Designing a minibinder against a DUF503 protein

The target is a DUF503 domain-containing protein from a Deltaproteobacteria bacterium. Its site is a face of beta strands, bordered by a loop and by the two ends of the chain.

Target sequence: MVIGTLKVQVRIEGSRSLKDKRRVLKSVKDRISNMNIATAEVEDQELWQVSTLGFATVSNDPGHANSTMDHLMNLLMRHPGMDIVDSHLEIVHL

Starting binder, 84 residues: SSLSSEEEKKRMRARRRKFKIVMKFLRKIFGPNPELDELEAKYDALADQFEKANEGEMEEIEKQIDDVGEEFFEQVEKLQKENQ

Structure prediction before any mutation:
């Protein structure tokens, strides 16, 4: 039994308001909605152009957890209007 | 045993720290959750017992910690389905 956690810092250069940022983050949430991934903004909630996003997935298989997080990273790297500044992945055995 | 009692306690402290980090992260994602809070409290109580245990008691206490880990996994699976 493992938990995969991914923490990603992103820059949203086109954002001019918190509403603009929320629109970009909602599009990410919508795109991952069928991937068995829980997500939220975990830091930088008050910043217009920066966000720290948290993602979690649970699995009985560490390989599956890694594959899910790899797919997520590919999606985030290609998401329009958003640049990844930093990322931290952990696979934690319970 | 091939490990001293102090080495076993050091290992359990490290395991406890990882669990607490994961719990803090999950609270940021899911928000407050009474069932996860109850499991964390149960885990903490068992980890405290393990710290005070002699060699004869450690195996049984760790088995109970493992059982809490299984319940935790089940609760997080449920929360993920609800988040979908």
């Amino acid at each position: 039994m493992v938990i995969g956690t991914l923490k990603v810092q992103v820059r949203i250069e086109g954002s001019r308001s918190l509403k603009d940022k929320r629109r970009v983050l909602k599009s990410v949430k919508d795109r991952i909605s069928n991937m068995n991934i829980a997500t939220a903004e975990v830091e930088d909630q008050e910043l217009w152009q920066v966000s720290t996003l948290g993602f979690a997935t649970v699995s009985n298989d560490p390989g599956h957890a890694n594959s899910t997080m790899d797919h997520l990273m590919n999606l985030l790297m290609r998401h329009p209007g958003m640049d990844i500044v930093d990322s931290h992945l952990e696979i934690v055995h319970l | 045993s091939s490990l001293s009692s102090e080495e076993e306690k050091k290992r359990m402290r490290a395991r406890r720290r990882k669990f607490k980090i994961v719990m803090k992260f999950l609270r940021k994602i899911f928000g407050p959750n009474p069932e996860l809070d109850e499991l964390e409290a149960k885990y903490d109580a068992l980890a405290d017992q393990f710290e005070k245990a002699n060699e004869g008691e450690m195996e049984e206490i760790e088995k109970q910690i493992d059982d809490v880990g299984e319940e935790f996994f089940e609760q997080v699976e449920k929360l993920q389905k609800e988040n979908q």

The binder lays its first and third helices across this face. None of these binders has been made or assayed, so structures and outcomes alike are computed. Each candidate carries replacements in the binder and is compared with the parent, the best design up to that point.

What happens with arginine in place of Ile21, which has no steady contact with the target, and aspartate in place of Glu70, which rests on target Met1?

Prediction: The pair is expected to enhance affinity, and this candidate becomes the parent. Arg21 forms a salt bridge with target Glu90, while Asp70 lets go of Met1. The new charge pairing is a plausible cause, though neither replacement is tried alone.

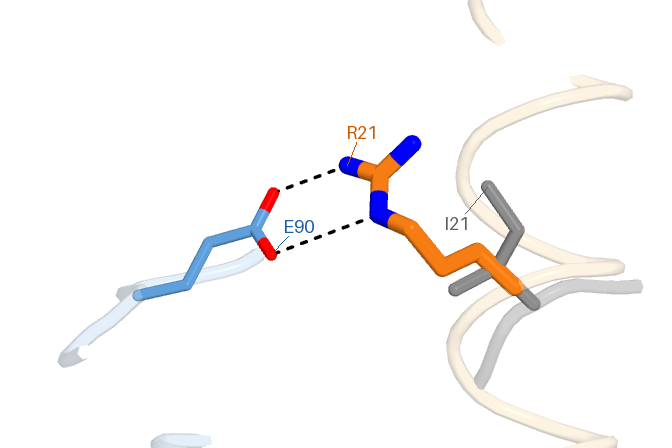
Arginine in place of Ile21 near target Glu90, with the old side chain gray, the new one orange and target residues blue. Dashes in these pictures mark polar contacts in a single prediction; the text follows the consensus of the predictions, so the two can differ.

Neither Pro34 in the second helix nor Gly69 in the third steadily touches the target. What do lysine in place of Pro34 and tryptophan in place of Gly69 bring?

Prediction: Predicted affinity is essentially unchanged, and the parent stays. Lys34 makes no lasting contact. Trp69 lies against target Val92 and Leu94, but binder Phe19 and Phe72 lose Leu94, so the ring may simply trade one contact for another.

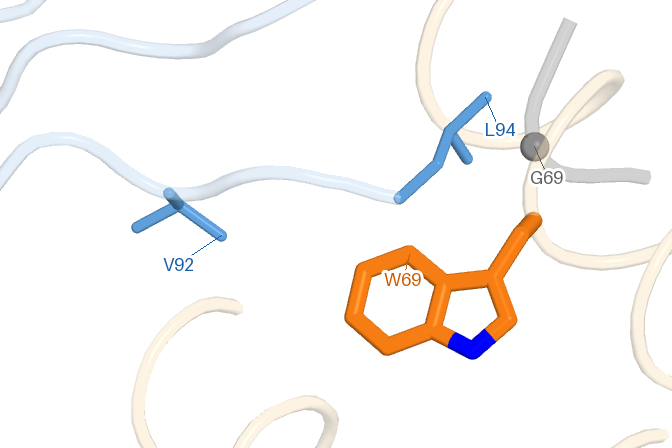
Tryptophan in place of Gly69, with target Val92 and Leu94.

Binder Phe19 leans on target Leu94, and binder Asn83 touches target Ala38 and hydrogen-bonds to the backbone of Thr39. How do methionine in place of Phe19 and glutamine in place of Asn83 fare?

Prediction: This candidate comes out ahead in the prediction and is the new parent. Both new residues keep the old partners, so the contacts do not explain the gain.

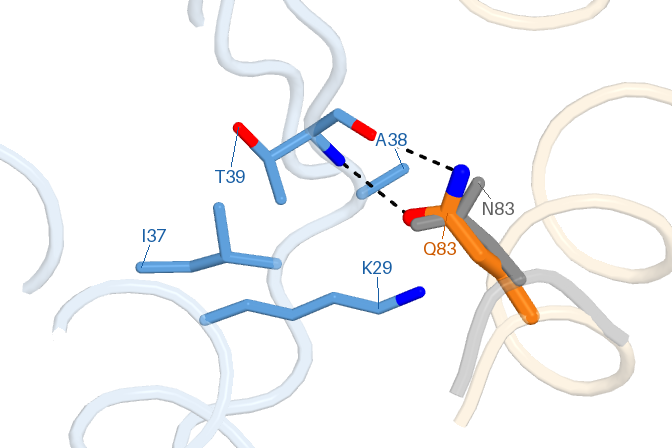
Glutamine in place of Asn83, with target Ile37, Ala38 and Thr39.

Consider asparagine in place of Arg21, the partner of target Glu90, and methionine in place of Phe25, which covers target Thr5, Lys7, Gly54 and Phe55. Does the exchange matter?

Prediction: It is predicted to be harmless, but is not adopted. Asn21 touches Glu90 without a salt bridge, and Met25 retains only Thr5 and Lys7. Binder Val22 and Ile29 pick up target Thr5 and Ala56 respectively, perhaps compensating. The salt bridge appears dispensable here.

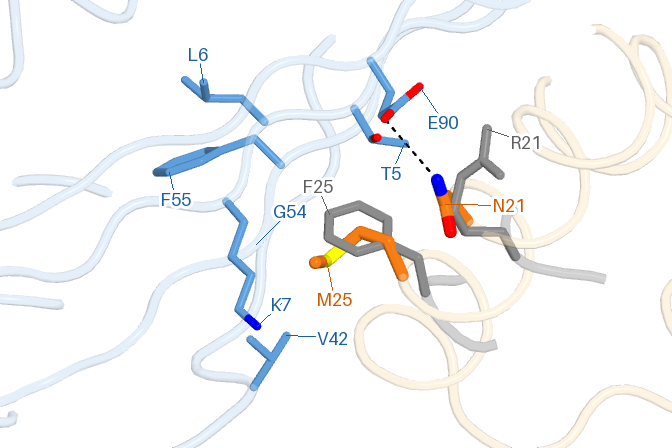
Methionine in place of Phe25 and asparagine in place of Arg21, with target Thr5, Lys7, Gly54, Phe55 and Glu90.

Lys18, in the binder's first helix, rests on target Val92. What does reversing the charge do, with glutamate in place of Lys18?

Prediction: Expected affinity holds about steady, and the parent is kept. Glu18 also rests on Val92, suggesting that the contact uses the carbon stem of the side chain, whatever the charge at its tip.

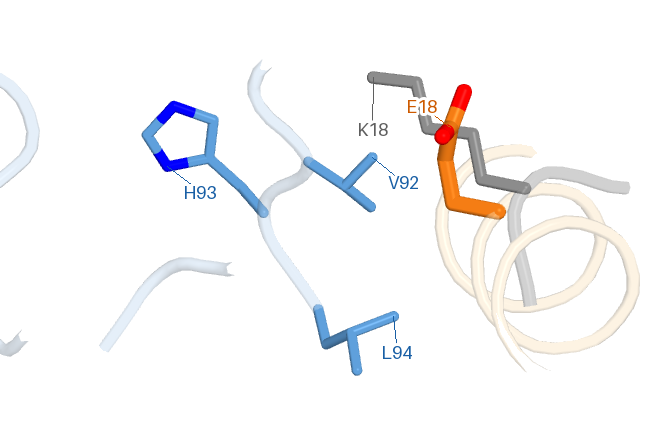
Glutamate in place of Lys18, with target Val92, His93 and Leu94.

And what about phenylalanine in place of Lys18, against that same target Val92?

Prediction: Predicted affinity decreases, so lysine stays. Phe18 still touches Val92, and the contacts give no clear reason. A rigid ring may suit this spot less well than a flexible chain.

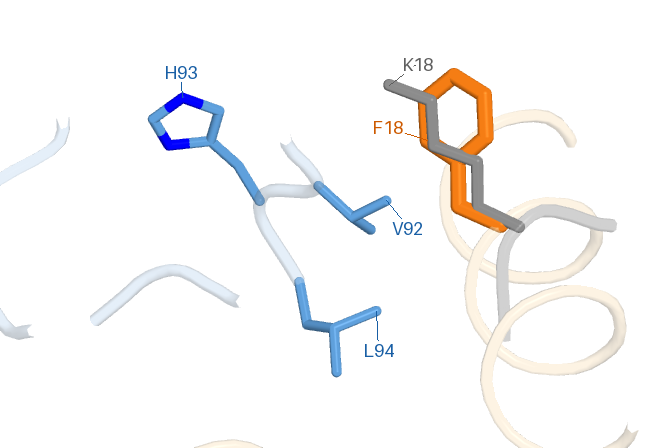
Phenylalanine in place of Lys18, with target Val92, His93 and Leu94.

Binder Met23 has no steady target partner, while Gln83 meets target Ala38 and the Thr39 backbone. What follows from histidine in place of Met23 and asparagine in place of Gln83?

Prediction: The candidate is about level with the parent by the score and is set aside. Neither new residue holds a steady contact, and binder Gln84 loses its hydrogen bond to the backbone of target Ile37. The contacts do not explain why these losses cost so little.

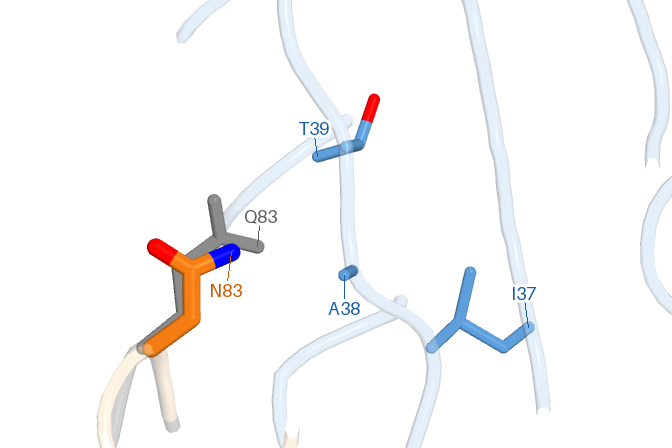
Asparagine in place of Gln83, with target Ile37, Ala38 and Thr39.

Gln84, at the binder's tip, hydrogen-bonds to the backbone of target Ile37. How does leucine in place of Gln84 compare?

Prediction: It is expected to reduce affinity and is dropped. Leu84 lies against target Ser33 and Asn36, polar neighbors that probably suit a hydrocarbon poorly. The missing hydrogen bond may contribute, but the previous candidate lost it without evident cost.

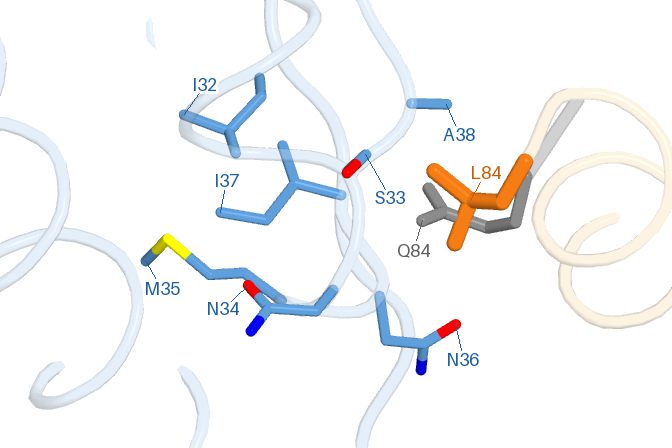
Leucine in place of Gln84, with target Ser33, Asn36 and Ile37.

Binder Gln80 hydrogen-bonds to the backbone of target Asn36 and Val58 and to the Asn36 side chain, and touches Ala38 and Thr57. What is the effect of tyrosine in place of Gln80?

Prediction: Predicted affinity decreases sharply, and glutamine is retained. Tyr80 sits against target Ile37 and Ala38 with none of those bonds, and binder Gln84 loses its bond too. An amide can donate and accept hydrogen bonds within a small space, and the bulky ring apparently cannot bridge loop and strand in that way.

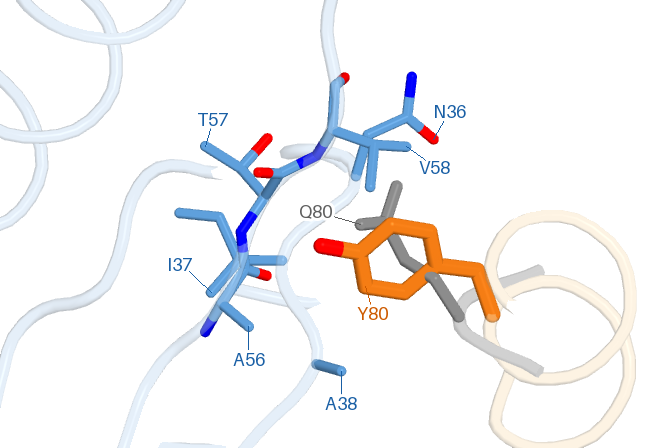
Tyrosine in place of Gln80, with target Asn36, Ile37, Ala38 and Val58.

Take glutamine in place of Arg15, which bonds to the backbone of target Leu94, and histidine in place of Gln83, which meets target Ala38 and Thr39. Where does this candidate land?

Prediction: It comes out behind in the prediction and is discarded. His83 preserves the old contacts, whereas Gln15 only grazes target His93 and Leu94. Binder Val22 and Leu26 also leave target Ile3. Losing arginine's reach and charge at the target's chain end is a possible cause, though not an isolated one.

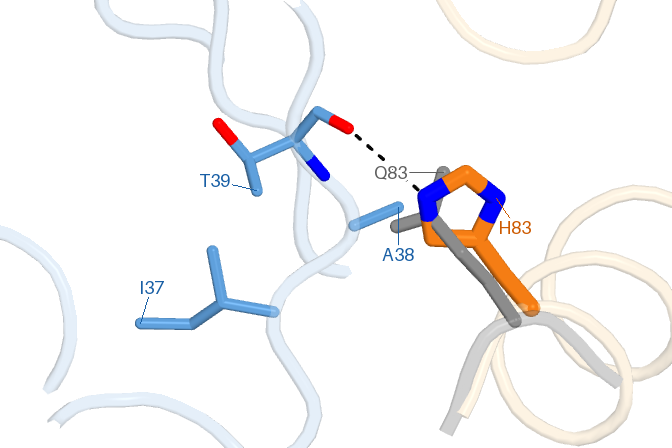
Histidine in place of Gln83, with target Ile37, Ala38 and Thr39.

Now combine glutamine in place of Arg15, tyrosine in place of Phe30 and methionine in place of Gln84. The old residues respectively bond to target Leu94, touch Ala38 and bond to Ile37. What results?

Prediction: The set is inferior by the score, so the parent stands. Gln15 bonds to the backbone of target His93 instead, Tyr30 keeps Ala38, and Met84 touches Asn36 without bonding to Ile37. This echoes the earlier setbacks involving binder positions 15 and 84, but the blame cannot be divided.

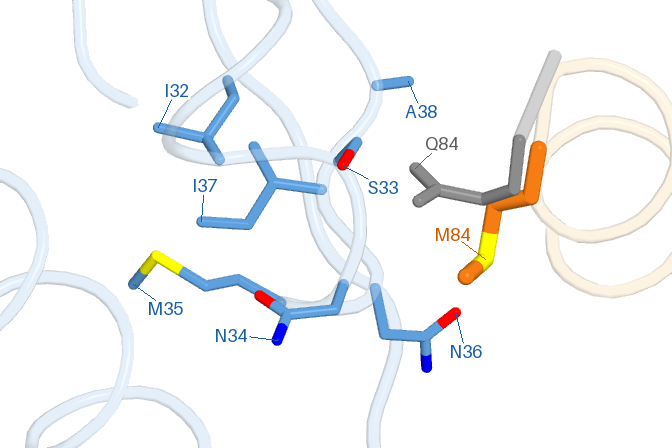
Methionine in place of Gln84, with target Asn36 and Ile37.

Binder Phe25 spans target Thr5, Lys7, Gly54 and Phe55, while Glu77 only brushes target Met1 and Val58. What comes of methionine in place of Phe25 with serine in place of Glu77?

Prediction: The pair is predicted to be neutral and is not carried forward. Ser77 skims Val58, and Met25 again gives up Gly54 and Phe55 as binder Val22 and Ile29 gain contacts. The neighbors seem able to make up for a slimmer hydrophobic residue.

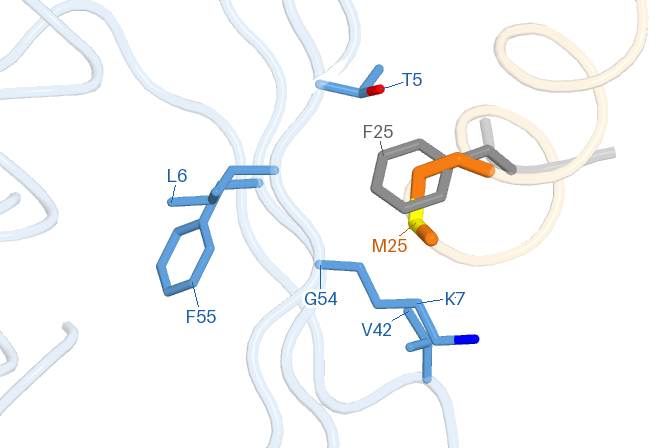
Methionine in place of Phe25, with target Thr5, Lys7, Gly54 and Phe55.

How does the binder respond to proline in place of Val22, which sits on target Ile3 and Val92, and alanine in place of Gln83, which meets target Ala38 and Thr39?

Prediction: The candidate falls far behind in the prediction and is rejected. Pro22 keeps only Val92, Ala83 loses steady contact, and binder Arg15 and Phe25 shed contacts too. Proline lacks the backbone hydrogen a helix needs, making it the likelier culprit, especially as position 83 lost its contacts earlier without harm.

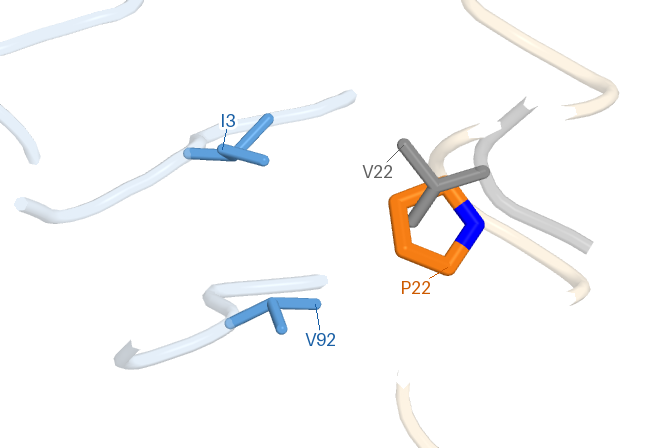
Proline in place of Val22, with target Ile3 and Val92.

Phe73, in the binder's third helix, touches target Met1, Val2, Ile3, Val58 and Leu94. What does glutamine in place of Phe73 do?

Prediction: There is little change in predicted affinity, and the parent remains. Gln73 keeps only Met1 and Val58, while binder Val22 gains Leu94 and Phe72 gains Met1. For all its contacts, the ring seems replaceable.

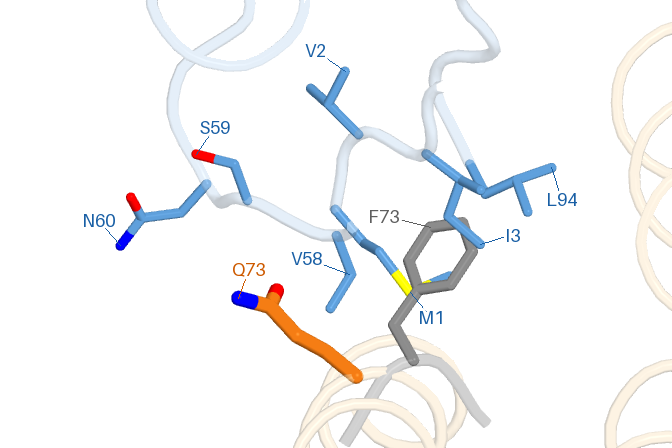
Glutamine in place of Phe73, with target Met1, Val2, Ile3, Val58 and Leu94.

What about alanine in place of Phe73, leaving just a methyl group toward the same patch of the target?

Prediction: Predicted affinity increases, giving a new parent. Ala73 touches target Met1 and Ile3. Binder Asp70 now bonds to the Met1 backbone, Tyr43 reaches target Leu94 and Phe72 reaches Ile3, although some first-helix contacts lapse. A residue smaller than phenylalanine or glutamine may let the binder settle closer around the target's chain ends.

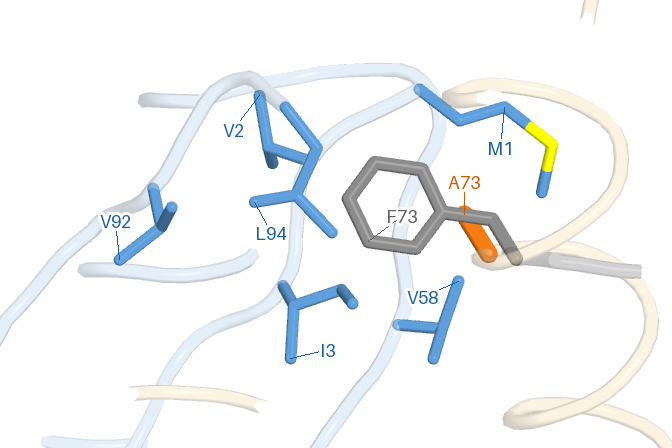
Alanine in place of Phe73, with target Met1, Ile3, Val58 and Leu94.

In this parent, Lys18 rests on target Val92 and Gly69 just brushes target Leu94. How do alanine in place of Lys18 and tryptophan in place of Gly69 perform?

Prediction: They are predicted to be very harmful and are left out. Ala18 scarcely reaches Val92. Trp69 lies on Leu94, but binder Met19 and Tyr43 lose that residue, and Asp70 loses its bond to target Met1. Shortening residue 18 may remove support while the ring displaces neighbors; the effects cannot be separated.

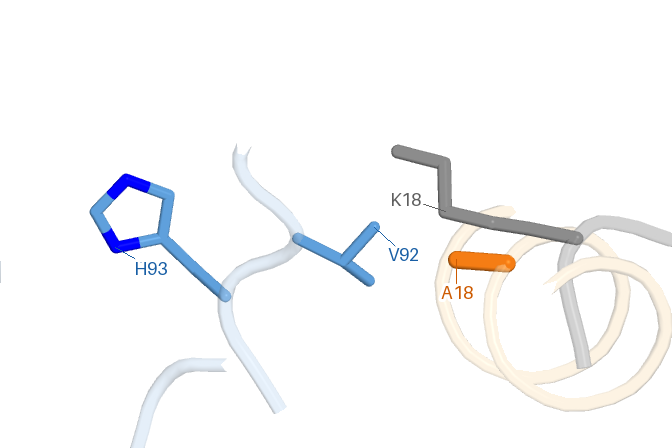
Alanine in place of Lys18, with target Val92 and His93.

Binder Arg15 bonds to the backbone of target Leu94, and Gln80 to that of target Asn36 and Val58. What happens with leucine in place of Arg15 and tyrosine in place of Gln80?

Prediction: This candidate is far inferior by the score, and the parent is unchanged. Leu15 only grazes target Val92 and His93. Tyr80 touches target Asn36, Ala38 and Val58 without hydrogen bonds. Since tyrosine alone did badly here, it probably explains much of the drop.

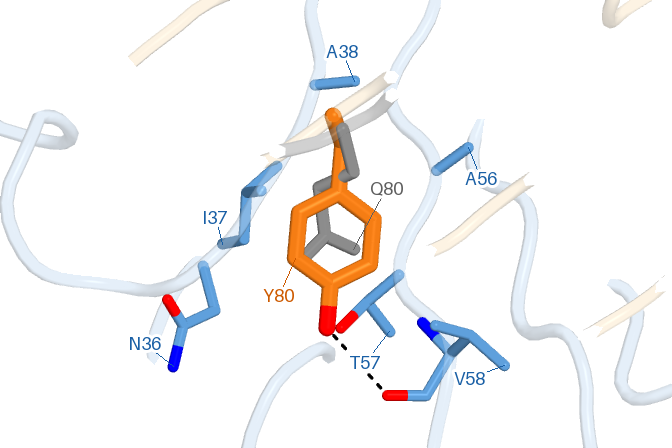
Tyrosine in place of Gln80, with target Asn36, Ala38 and Val58.

Binder Val22 touches target Val92, Gly69 brushes target Leu94, and Glu77 rests on target Val58. What do leucine in place of Val22, tryptophan in place of Gly69 and alanine in place of Glu77 do together?

Prediction: They are predicted to be helpful and are kept. Trp69 hydrogen-bonds to the backbone of target Met1 and lies against Ile3, Val92, His93 and Leu94. Leu22 lightly touches target Ile3, Thr5, Val92 and Leu94, and Ala77 keeps Val58. The indole ring may tie the target's chain ends together, but its differing results in earlier company suggest that its neighbors matter, and it cannot take sole credit.

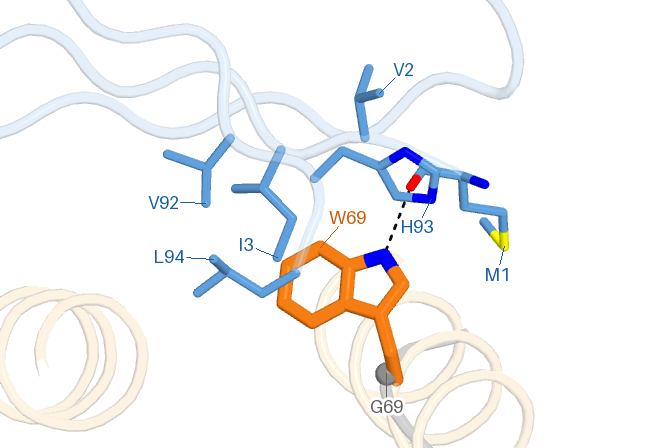
Tryptophan in place of Gly69, with target Met1, Ile3, Val92, His93 and Leu94.

This last candidate is the best overall, far ahead of the start in the prediction and with a confidently modelled interface. It carries Met19, Arg21, Leu22, Trp69, Asp70, Ala73, Ala77 and Gln83.

Final binder: SSLSSEEEKKRMRARRRKMKRLMKFLRKIFGPNPELDELEAKYDALADQFEKANEGEMEEIEKQIDDVWDEFAEQVAKLQKEQQ

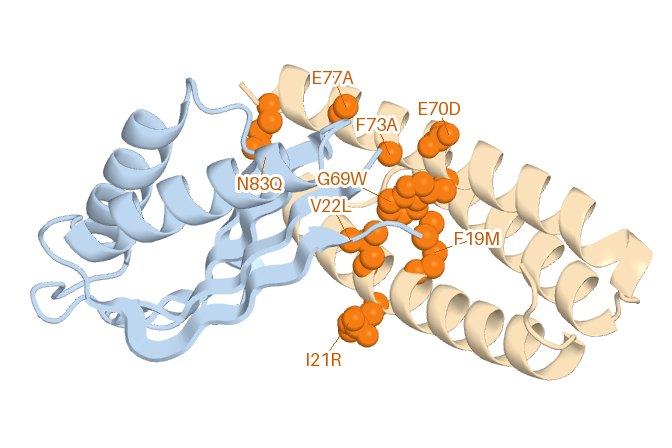
The final complex, with the target pale blue, the binder pale orange and side chains that differ from the start as orange spheres.

What does this target want from a binder? Along the loop and strand around target Asn36 to Thr39 and Val58, the predictions favor polar side chains that bond to backbone: above all glutamine at binder position 80, supported by glutamine at 84 and, less critically, 83. Across the strands they favor hydrophobic cover from binder Phe25, Ile29 and Phe30, with methionine tolerated at 25.

At the target's chain ends, they favor alanine at binder position 73, and tryptophan at 69 when accompanied by Leu22 and Ala77. Position 18 does best with a long, flexible side chain of either charge, and arginine seems worth keeping at 15, though it is never replaced alone. The predictions argue against tyrosine at 80, a hydrophobic residue at 84, phenylalanine at 18 and, with less certainty, alanine at 18 or proline within the first helix.